Interviewer: The target is a BTB domain-containing protein from Dreissena polymorpha, possibly just one domain of it.

Target sequence: MLEKHIICDVTLSAGNGNQPIQCHKCILASRSPVFEAMFCGPLAESKQVIEIPDIEESVLSCFVRYMYSGMVDLTNDTVMHILYAAKKYDVSDL

Starting nanobody, numbered sequentially along the chain: QVQLQESGGGLVQAGGSLRLSCAASGSGFSFPVMGWYRQAPGKEREFVAAIADVGIRLYADSVKGRFTISRDNAKNTVYLQMNSLKPEDTAVYYCAVIVEGDISKLYWGQGTQVTVSS

Modelled complex:
Amino acid sequence: MLEKHIICDVTLSAGNGNQPIQCHKCILASRSPVFEAMFCGPLAESKQVIEIPDIEESVLSCFVRYMYSGMVDLTNDTVMHILYAAKKYDVSDL
Amino acid sequence: QVQLQESGGGLVQAGGSLRLSCAASGSGFSFPVMGWYRQAPGKEREFVAAIADVGIRLYADSVKGRFTISRDNAKNTVYLQMNSLKPEDTAVYYCAVIVEGDISKLYWGQGTQVTVSS
């Protein structure tokens, strides 16, 4: 996997997090009809940084990894909020 | 403000069944995710099952195939049907919810005891 050489085209910013997550629109849109509509809709070009204030950084990080790999580490502390994220972004194969 | 009321715990023999309920209440609140945790003596609280308001479900591996989570969105009530109970399922079972508008934390019930005798 050459992940270090892939140029990211969107940034996700969690609620109280200071570590934005650089991502690829094609991966997010392939997993989520909500992100697909967001990136392919009338406002697609205005969304370089997507703020997600209701999801904490640790949860968002796990959820993004799941969208990339299809695998998720569910812990007692994150599982309920990962399900919230899956519901919000319509990712139904958790 | 947000109140959770669990019921359905008790004593049951191994191989038996119990059904837990948790009613969530609070003026103007909605509950996008509801679920169950459990805590056995001397152990950390562990995830059991959760369900979103759109019917997506998650289960801990230790309970898959034996436990079924469901909810009644009109009553804001989550249910846990526990079948084929084992002594290892003995724990205090806690209802947990996410509240829309304050999703950074879980709201917890007081717990209901489940005891499975051999």
């Amino acid at each position: 996997m050459l992940e270090k050489h892939i140029i990211c085209d969107v940034t996700l910013s969690a609620g109280n997090g200071n570590q934005p997550i650089q991502c690829h629109k094609c991966i997010l849109a392939s997993r989520s009809p909500v992100f697909e509509a967001m990136f392919c809709g009338p406002l697609a070009e205005s969304k370089q940084v997507i703020e997600i204030p209701d999801i904490e950084e640790s949860v968002l990080s796990c959820f993004v990894r799941y969208m990339y790999s299809g695998m998720v580490d569910l812990t007692n502390d994150t599982v309920m909020h990962i399900l919230y994220a899956a519901k919000k972004y319509d990712v139904s194969d958790l | 403000q947000v109140q959770l009321q669990e019921s359905g715990g008790g004593l049951v023999q191994a191989g038996g069944s119990l059904r837990l309920s948790c009613a969530a209440s609070g003026s103007g609140f909605s509950f996008p995710v509801m679920g169950w945790y459990r805590q056995a003596p001397g152990k950390e609280r562990e995830f059991v099952a959760a369900i979103a308001d759109v019917g997506i479900r998650l289960y801990a591996d230790s309970v898959k195939g034996r436990f079924t989570i469901s909810r009644d969105n009109a009553k804001n009530t989550v249910y846990l049907q526990m079948n084929s109970l084992k002594p290892e399922d003995t724990a205090v079972y806690y209802c947990a919810v996410i509240v829309e508008g304050d999703i950074s934390k879980l709201y917890w019930g007081q717990g209901t005891q489940v005891t499975v005798s051999s």

Designer: All structures and binding effects here are model predictions, not experimental findings.

Interviewer: The first step is A96S/L106I, in the binder's CDR3. A96 grazes target M80, and L106 rests against target M80 and H81. Should I prioritize it?

Designer: No particular reason to; predicted binding is about unchanged. Both new residues keep the old contacts, so these similar side chains seem tolerated. The starting design remains the parent sequence.

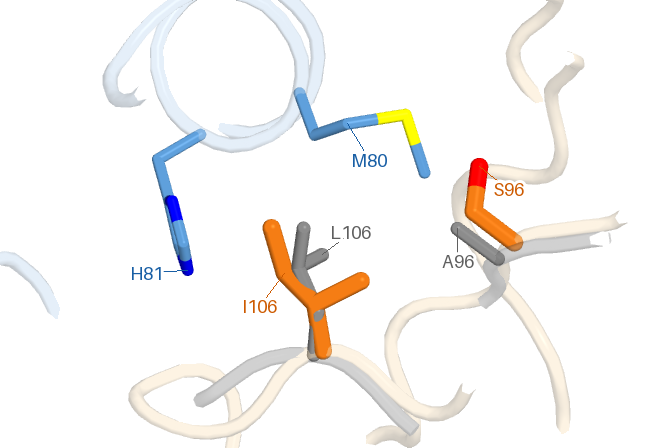
A96S/L106I near target M80 and H81, with old side chains gray, new ones orange and target residues blue. These views use one predicted model apiece and draw its polar contacts as dashes; the description keeps to bonds found in a majority of the models.

Interviewer: In CDR2, D53 forms a salt bridge with target K87, and I56 lies against target L83. Does D53H/I56L leave affinity intact?

Designer: Yes, predicted affinity holds, and the parent stays. H53 loses the bridge, while L56 spreads over target L83, A86, K87 and L94. The extra packing may offset the lost charge pair.

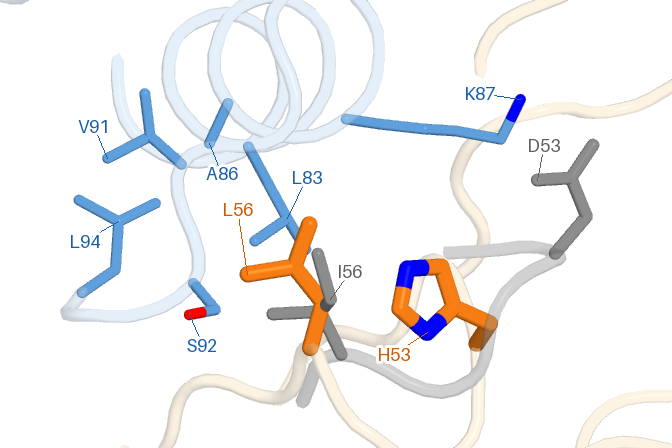
D53H/I56L with target L83, A86, K87 and L94.

Interviewer: Next is L58G/I98T/S104G/L106E. L58, in CDR2, meets target L83 and L94. In CDR3, I98 and L106 cover target M80 and H81, and S104 skims target E56 and H81. How does it fare?

Designer: Far worse in the predictions. G58 loses its contacts, T98 keeps only M80, and E106 trades packing for a hydrogen bond to H81. Removing three hydrophobic side chains probably costs more than one polar bond returns.

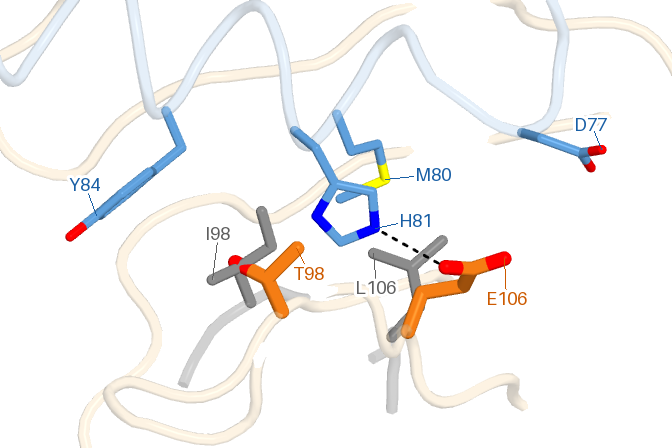
I98T and L106E near target M80 and H81.

Interviewer: D53N/I98L/S104Y/L106F changes the same three CDR3 residues, plus the partner of target K87. Would you expect it to destabilise the complex?

Designer: Yes, it is likely destabilised. L98 and F106 still cover target M80 and H81, and Y104 reaches target E56. But neutral N53 hardly meets K87, and binder A52 and I56 leave target L83. Either loss could contribute.

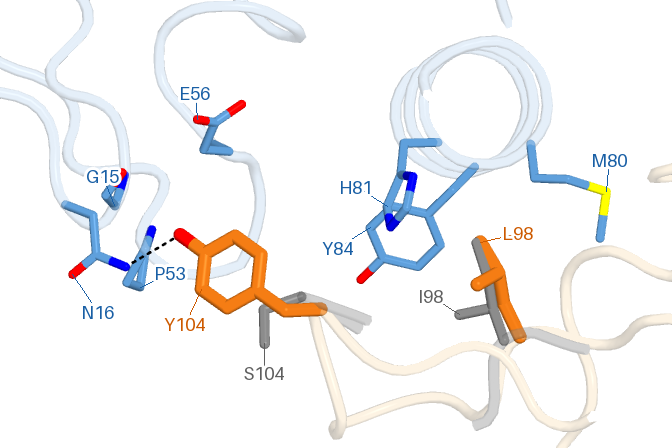
I98L and S104Y near target E56, M80 and H81.

Interviewer: L58I/L106M replaces the leucine on target L83 and L94, and the one on target M80 and H81. Is it worth prioritizing?

Designer: Not especially; computed binding stays level, so the parent is retained. I58 shifts to target L74, V79 and L83, and M106 keeps both contacts. Each site apparently accepts another hydrophobic chain of similar size.

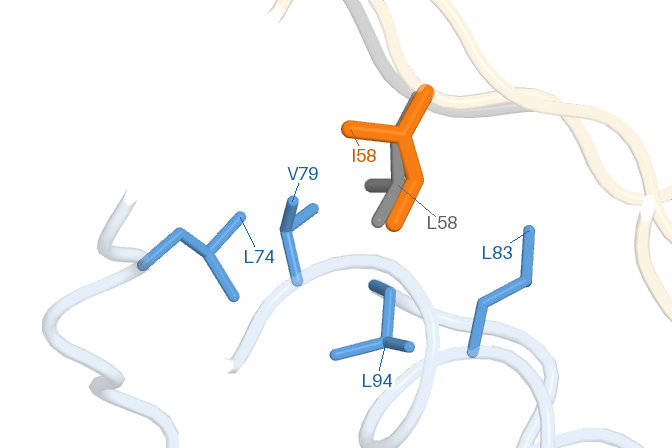
L58I with target L74, V79, L83 and L94.

Interviewer: D53M/L106M pairs that methionine with a change to the aspartate bridging target K87. Does affinity survive?

Designer: No, predicted affinity drops. M106 still covers target M80 and H81, but M53 finds no lasting partner. Since L106M was tolerated in the previous step, the lost salt bridge is the likelier cause.

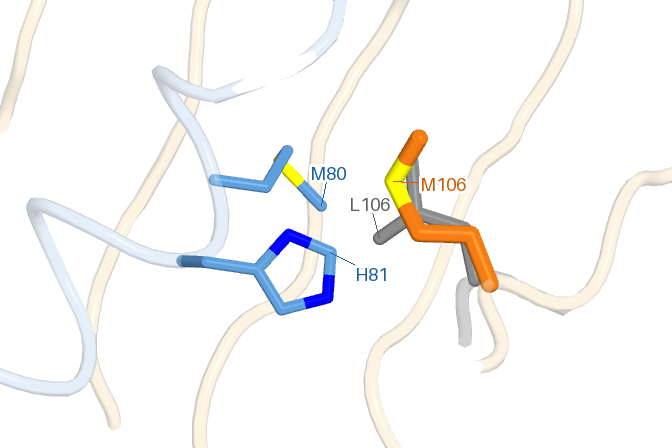
L106M beside target M80 and H81.

Interviewer: In CDR2, A50 brushes target M80 and L83, and I51 brushes L83. How does A50S/I51V compare with the parent sequence?

Designer: It is predicted to fare about equally and is not carried forward. The contacts remain faint, so these modest changes probably disturb little.

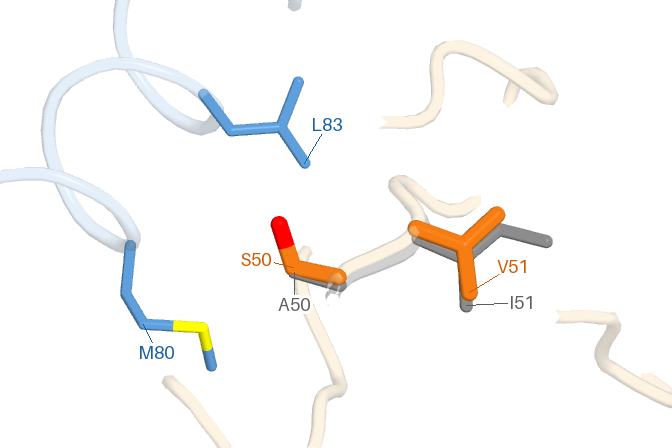
A50S/I51V near target M80 and L83.

Interviewer: P32, in CDR1, sits against target Y84, and I56 against target L83. Would P32A/I56L destabilise the complex?

Designer: No, stability likely stays the same, as does the parent. A32 still meets Y84, suggesting the proline ring is dispensable. L56 reaches target L83, A86, K87 and S92 without an evident benefit.

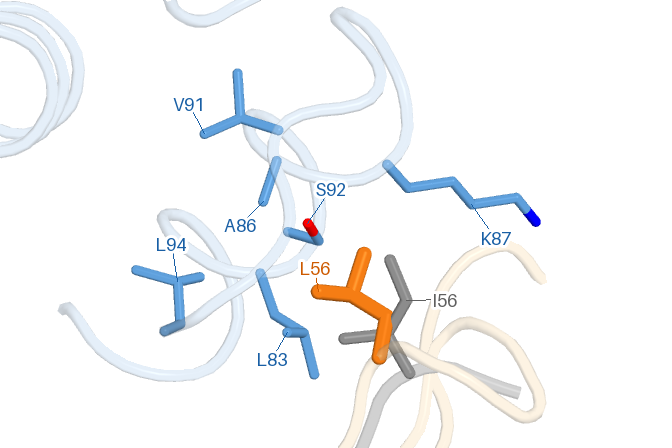
I56L with target L83, A86, K87 and S92.

Interviewer: Now M34Q/A52S/D53N/L58Y. M34, in CDR1, grazes target M80. A52 contacts target L83 and K87, D53 bridges to K87, and L58 meets target L83 and L94. Should I prioritize this one?

Designer: No, deprioritize it; predicted binding falls. Y58 lies on target L74, V79 and L83, but S52 and N53 only skim K87. Losing both the alanine's packing and the salt bridge may outweigh anything the ring offers.

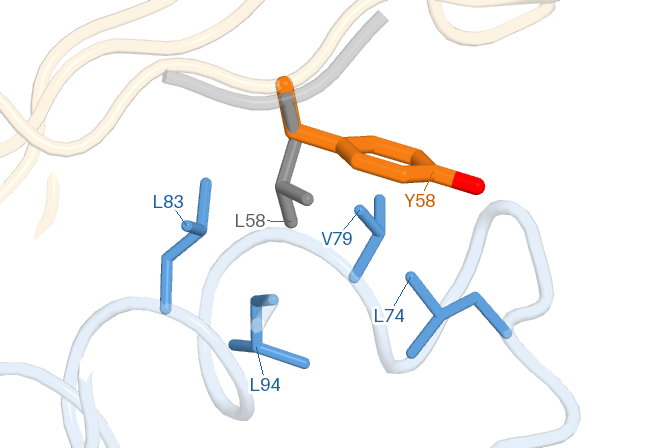
L58Y with target L74, V79, L83 and L94.

Interviewer: V33, in CDR1, nestles against target M80, L83 and Y84. I103, in CDR3, touches target D54 and Y84, and its backbone hydrogen-bonds to target H81. Does V33Y/I103H preserve affinity?

Designer: No, predicted affinity drops sharply. The model cannot place the binder reliably, so there are no new contacts to read. Tyrosine may be too bulky for the valine's space, though H103 could share the blame.

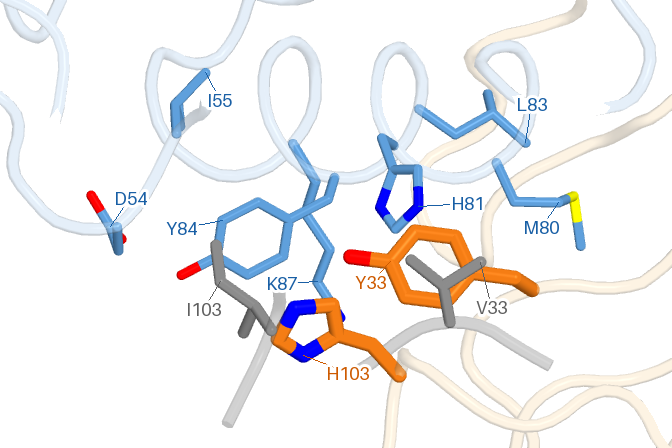
V33Y/I103H near target D54, M80, H81, L83 and Y84.

Interviewer: G35M/L58V changes a CDR1 glycine that just reaches target M80, and the leucine on target L83 and L94. How does it fare?

Designer: Much worse by prediction, with no dependable binding position. Methionine might crowd M80, and the shorter valine might lose packing, but I cannot separate the two.

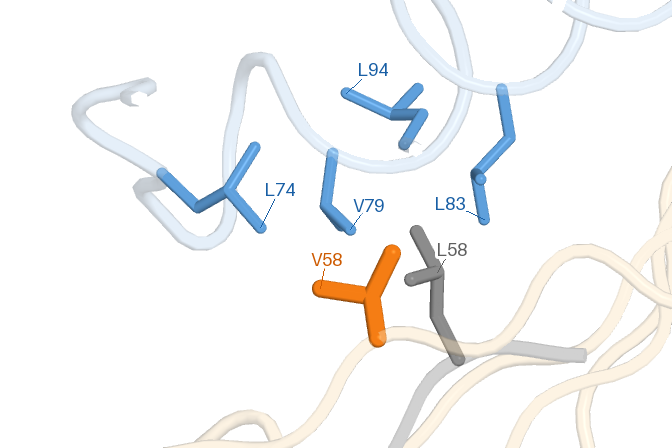
L58V with target L74, V79, L83 and L94.

Interviewer: In CDR3, K105 brushes target H81, while L106 covers H81 and target M80. Would you expect K105Y/L106M to destabilise the complex?

Designer: No, modelled stability is similar, and the parent stands. Y105 also only brushes H81, and M106 keeps M80. Position 105 seems too peripheral for a ring to help.

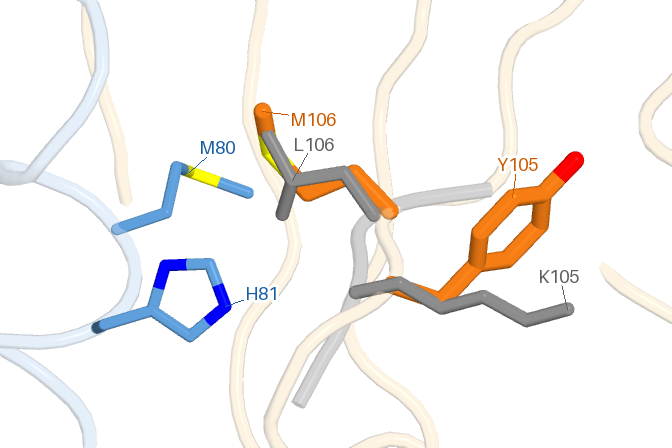
K105Y/L106M beside target M80 and H81.

Interviewer: Take G35T/A52V/L58F/A96N. G35 and A96 graze target M80, A52 contacts target L83 and K87, and L58 meets target L83 and L94. Should it be a priority?

Designer: No; predicted binding falls steeply, and the binder's placement is uncertain. Enlarging three small residues near the target helix could prevent a close fit. This says little about F58 itself.

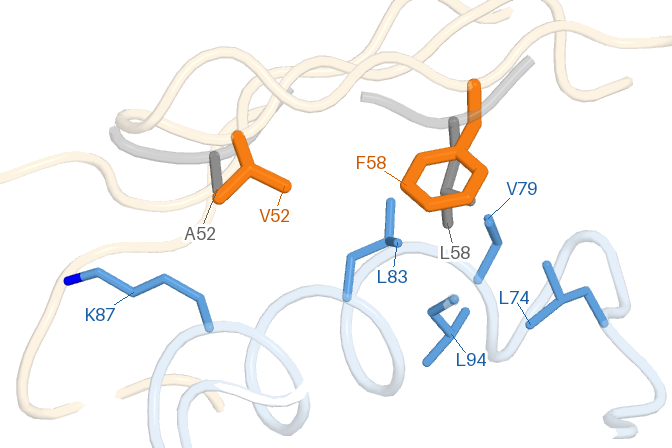
A52V and L58F near target L74, V79, L83, K87 and L94.

Interviewer: G35S/I103Y alters the glycine by target M80 and the isoleucine on target D54 and Y84. Is affinity left intact?

Designer: No, computed affinity drops heavily. Yet S35 rests on M80, and Y103 keeps the old contacts, including the backbone bond to target H81. The contacts don't explain the loss, though glycine 35 is again among the residues replaced.

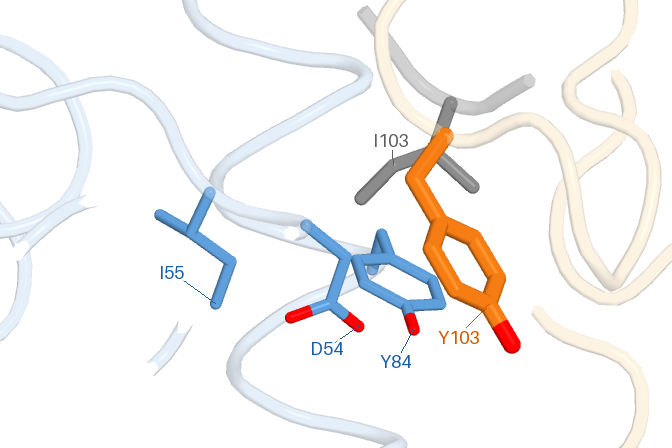
I103Y with target D54, I55 and Y84.

Interviewer: What about G35L/A50G/S104R/L106G? The first three residues lightly touch the target, at M80, L83, E56 or H81, while L106 covers M80 and H81. How does it compare?

Designer: It fares far worse in the model. L35 presses on M80, G106 gives up its packing, and binder V33 and L58 lose M80 and L83 respectively. Every replacement of G35 has accompanied a large decline, suggesting there is no room for a side chain, although none was tested alone.

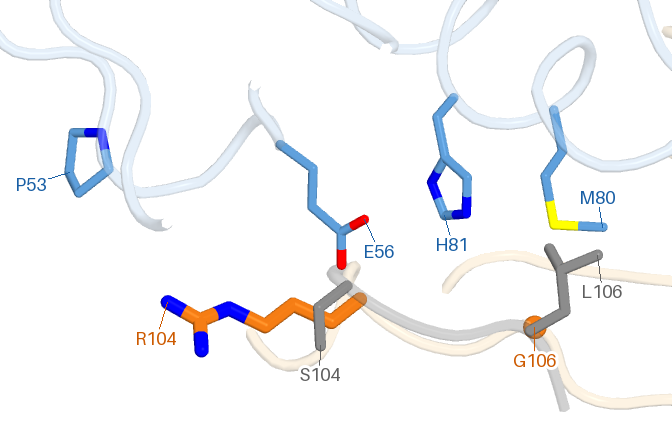
S104R and L106G near target P53, E56, M80 and H81.

Interviewer: I103 contacts target D54 and Y84, with a backbone bond to target H81, which K105 skims. Would I103P/K105R destabilise the complex?

Designer: No, the complex is likely stabilised, and this becomes the parent sequence. Both positions keep their contacts, and binder I98 gains Y84. That contact also appeared in variants that did not improve, so it is hardly the whole explanation. Proline may stiffen CDR3 in a suitable shape, but R105 could contribute too.

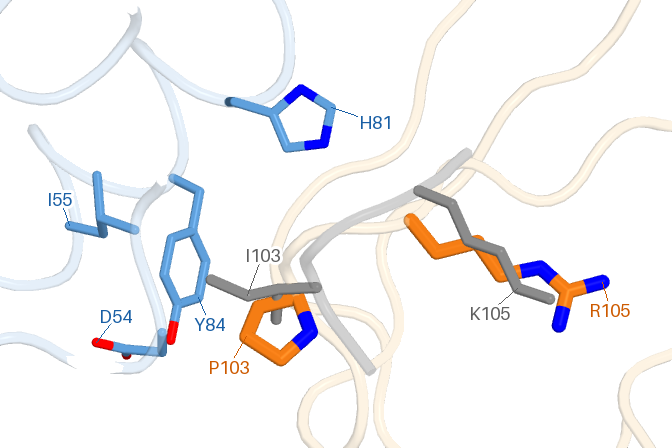
I103P/K105R with target D54, H81 and Y84.

Interviewer: On that parent comes P32Y/I51F/L58W/G101E. P32 touches target Y84, I51 grazes target L83, L58 meets L83 and target L94, and G101, in CDR3, has no stable contact. Should I prioritize it?

Designer: Yes; predicted binding rises, making it the new parent. W58 spans target Y66, V72, L74, V79, I82 and L83, and hydrogen-bonds to target D93. Tryptophan suits such a site, having a broad hydrophobic face and a ring NH.

Y32 lies on target Y84 and K87. Its backbone bonds to K87, and its side chain to the backbone of target K88. Binder A52 and G55 gain backbone bonds to K87 and D93 respectively, although binder D53 loses its salt bridge. F51 and E101 make no steady contact, so W58 and Y32 are the likeliest contributors, but neither is isolated.

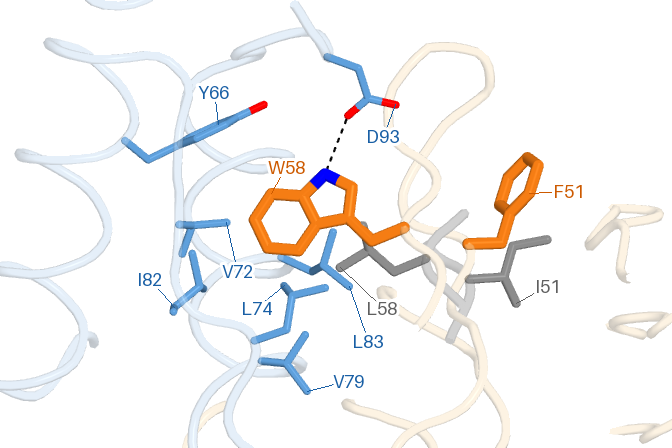
L58W and I51F near target Y66, V72, L74, V79, I82, L83 and D93.

Interviewer: Y32 now engages target Y84, K87 and K88, and V33 sits on target M80, L83 and Y84. Does Y32Q/V33F leave affinity intact?

Designer: No, predicted affinity falls a long way. Q32 scarcely reaches K87, F33 loses Y84, and the backbone bonds from binder A52 and G55 disappear. Losing the tyrosine may hurt, and a ring at 33 may push the neighbouring loop away.

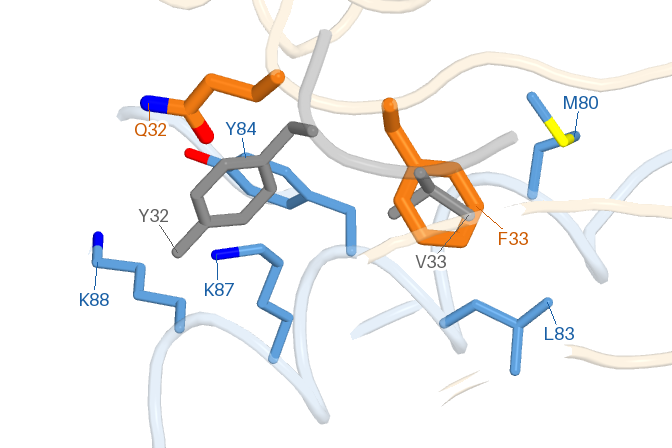
Y32Q/V33F with target M80, L83, Y84, K87 and K88.

Interviewer: Which design comes out best overall?

Designer: The one carrying P32Y/I51F/L58W/G101E/I103P/K105R. It is predicted to bind far better than the start, with a confidently modelled interface.

Its sequence is: QVQLQESGGGLVQAGGSLRLSCAASGSGFSFYVMGWYRQAPGKEREFVAAFADVGIRWYADSVKGRFTISRDNAKNTVYLQMNSLKPEDTAVYYCAVIVEEDPSRLYWGQGTQVTVSS

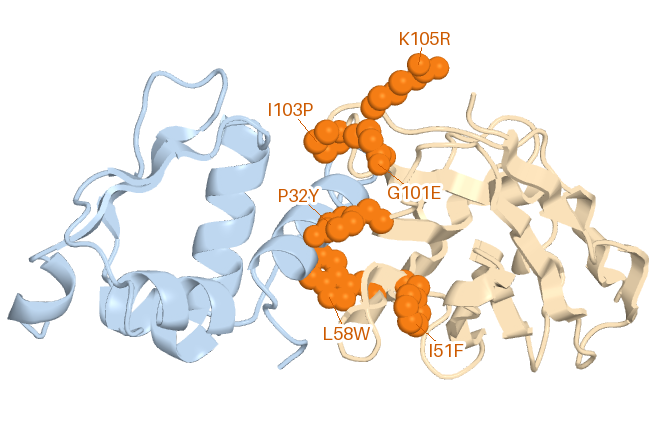
The final complex, with the target pale blue, the binder pale orange and side chains that differ from the start as orange spheres.

Interviewer: What does this target want from a binder?

Designer: The predictions favor hydrophobic cover for the target helix bearing M80, H81, L83 and Y84. That means compact V33 and A52 in the binder, with medium-sized hydrophobic residues at 98 and 106. Framework Y37, R45 and F47 hydrogen-bond to target N76, though they were never varied.

The favored additions come in groups: tryptophan at 58 for the hydrophobic patch around target L74 and V79, together with tyrosine at 32 for target Y84, K87 and K88; and proline at 103 together with arginine at 105. Binder D53 seems useful while it bridges to K87, but the best design instead holds that lysine through packing and backbone hydrogen bonds.

The predictions argue against replacing G35, putting an aromatic ring at 33, or stripping hydrophobic bulk from 58, 98 and 106, with the caution that each of these was only seen alongside other substitutions.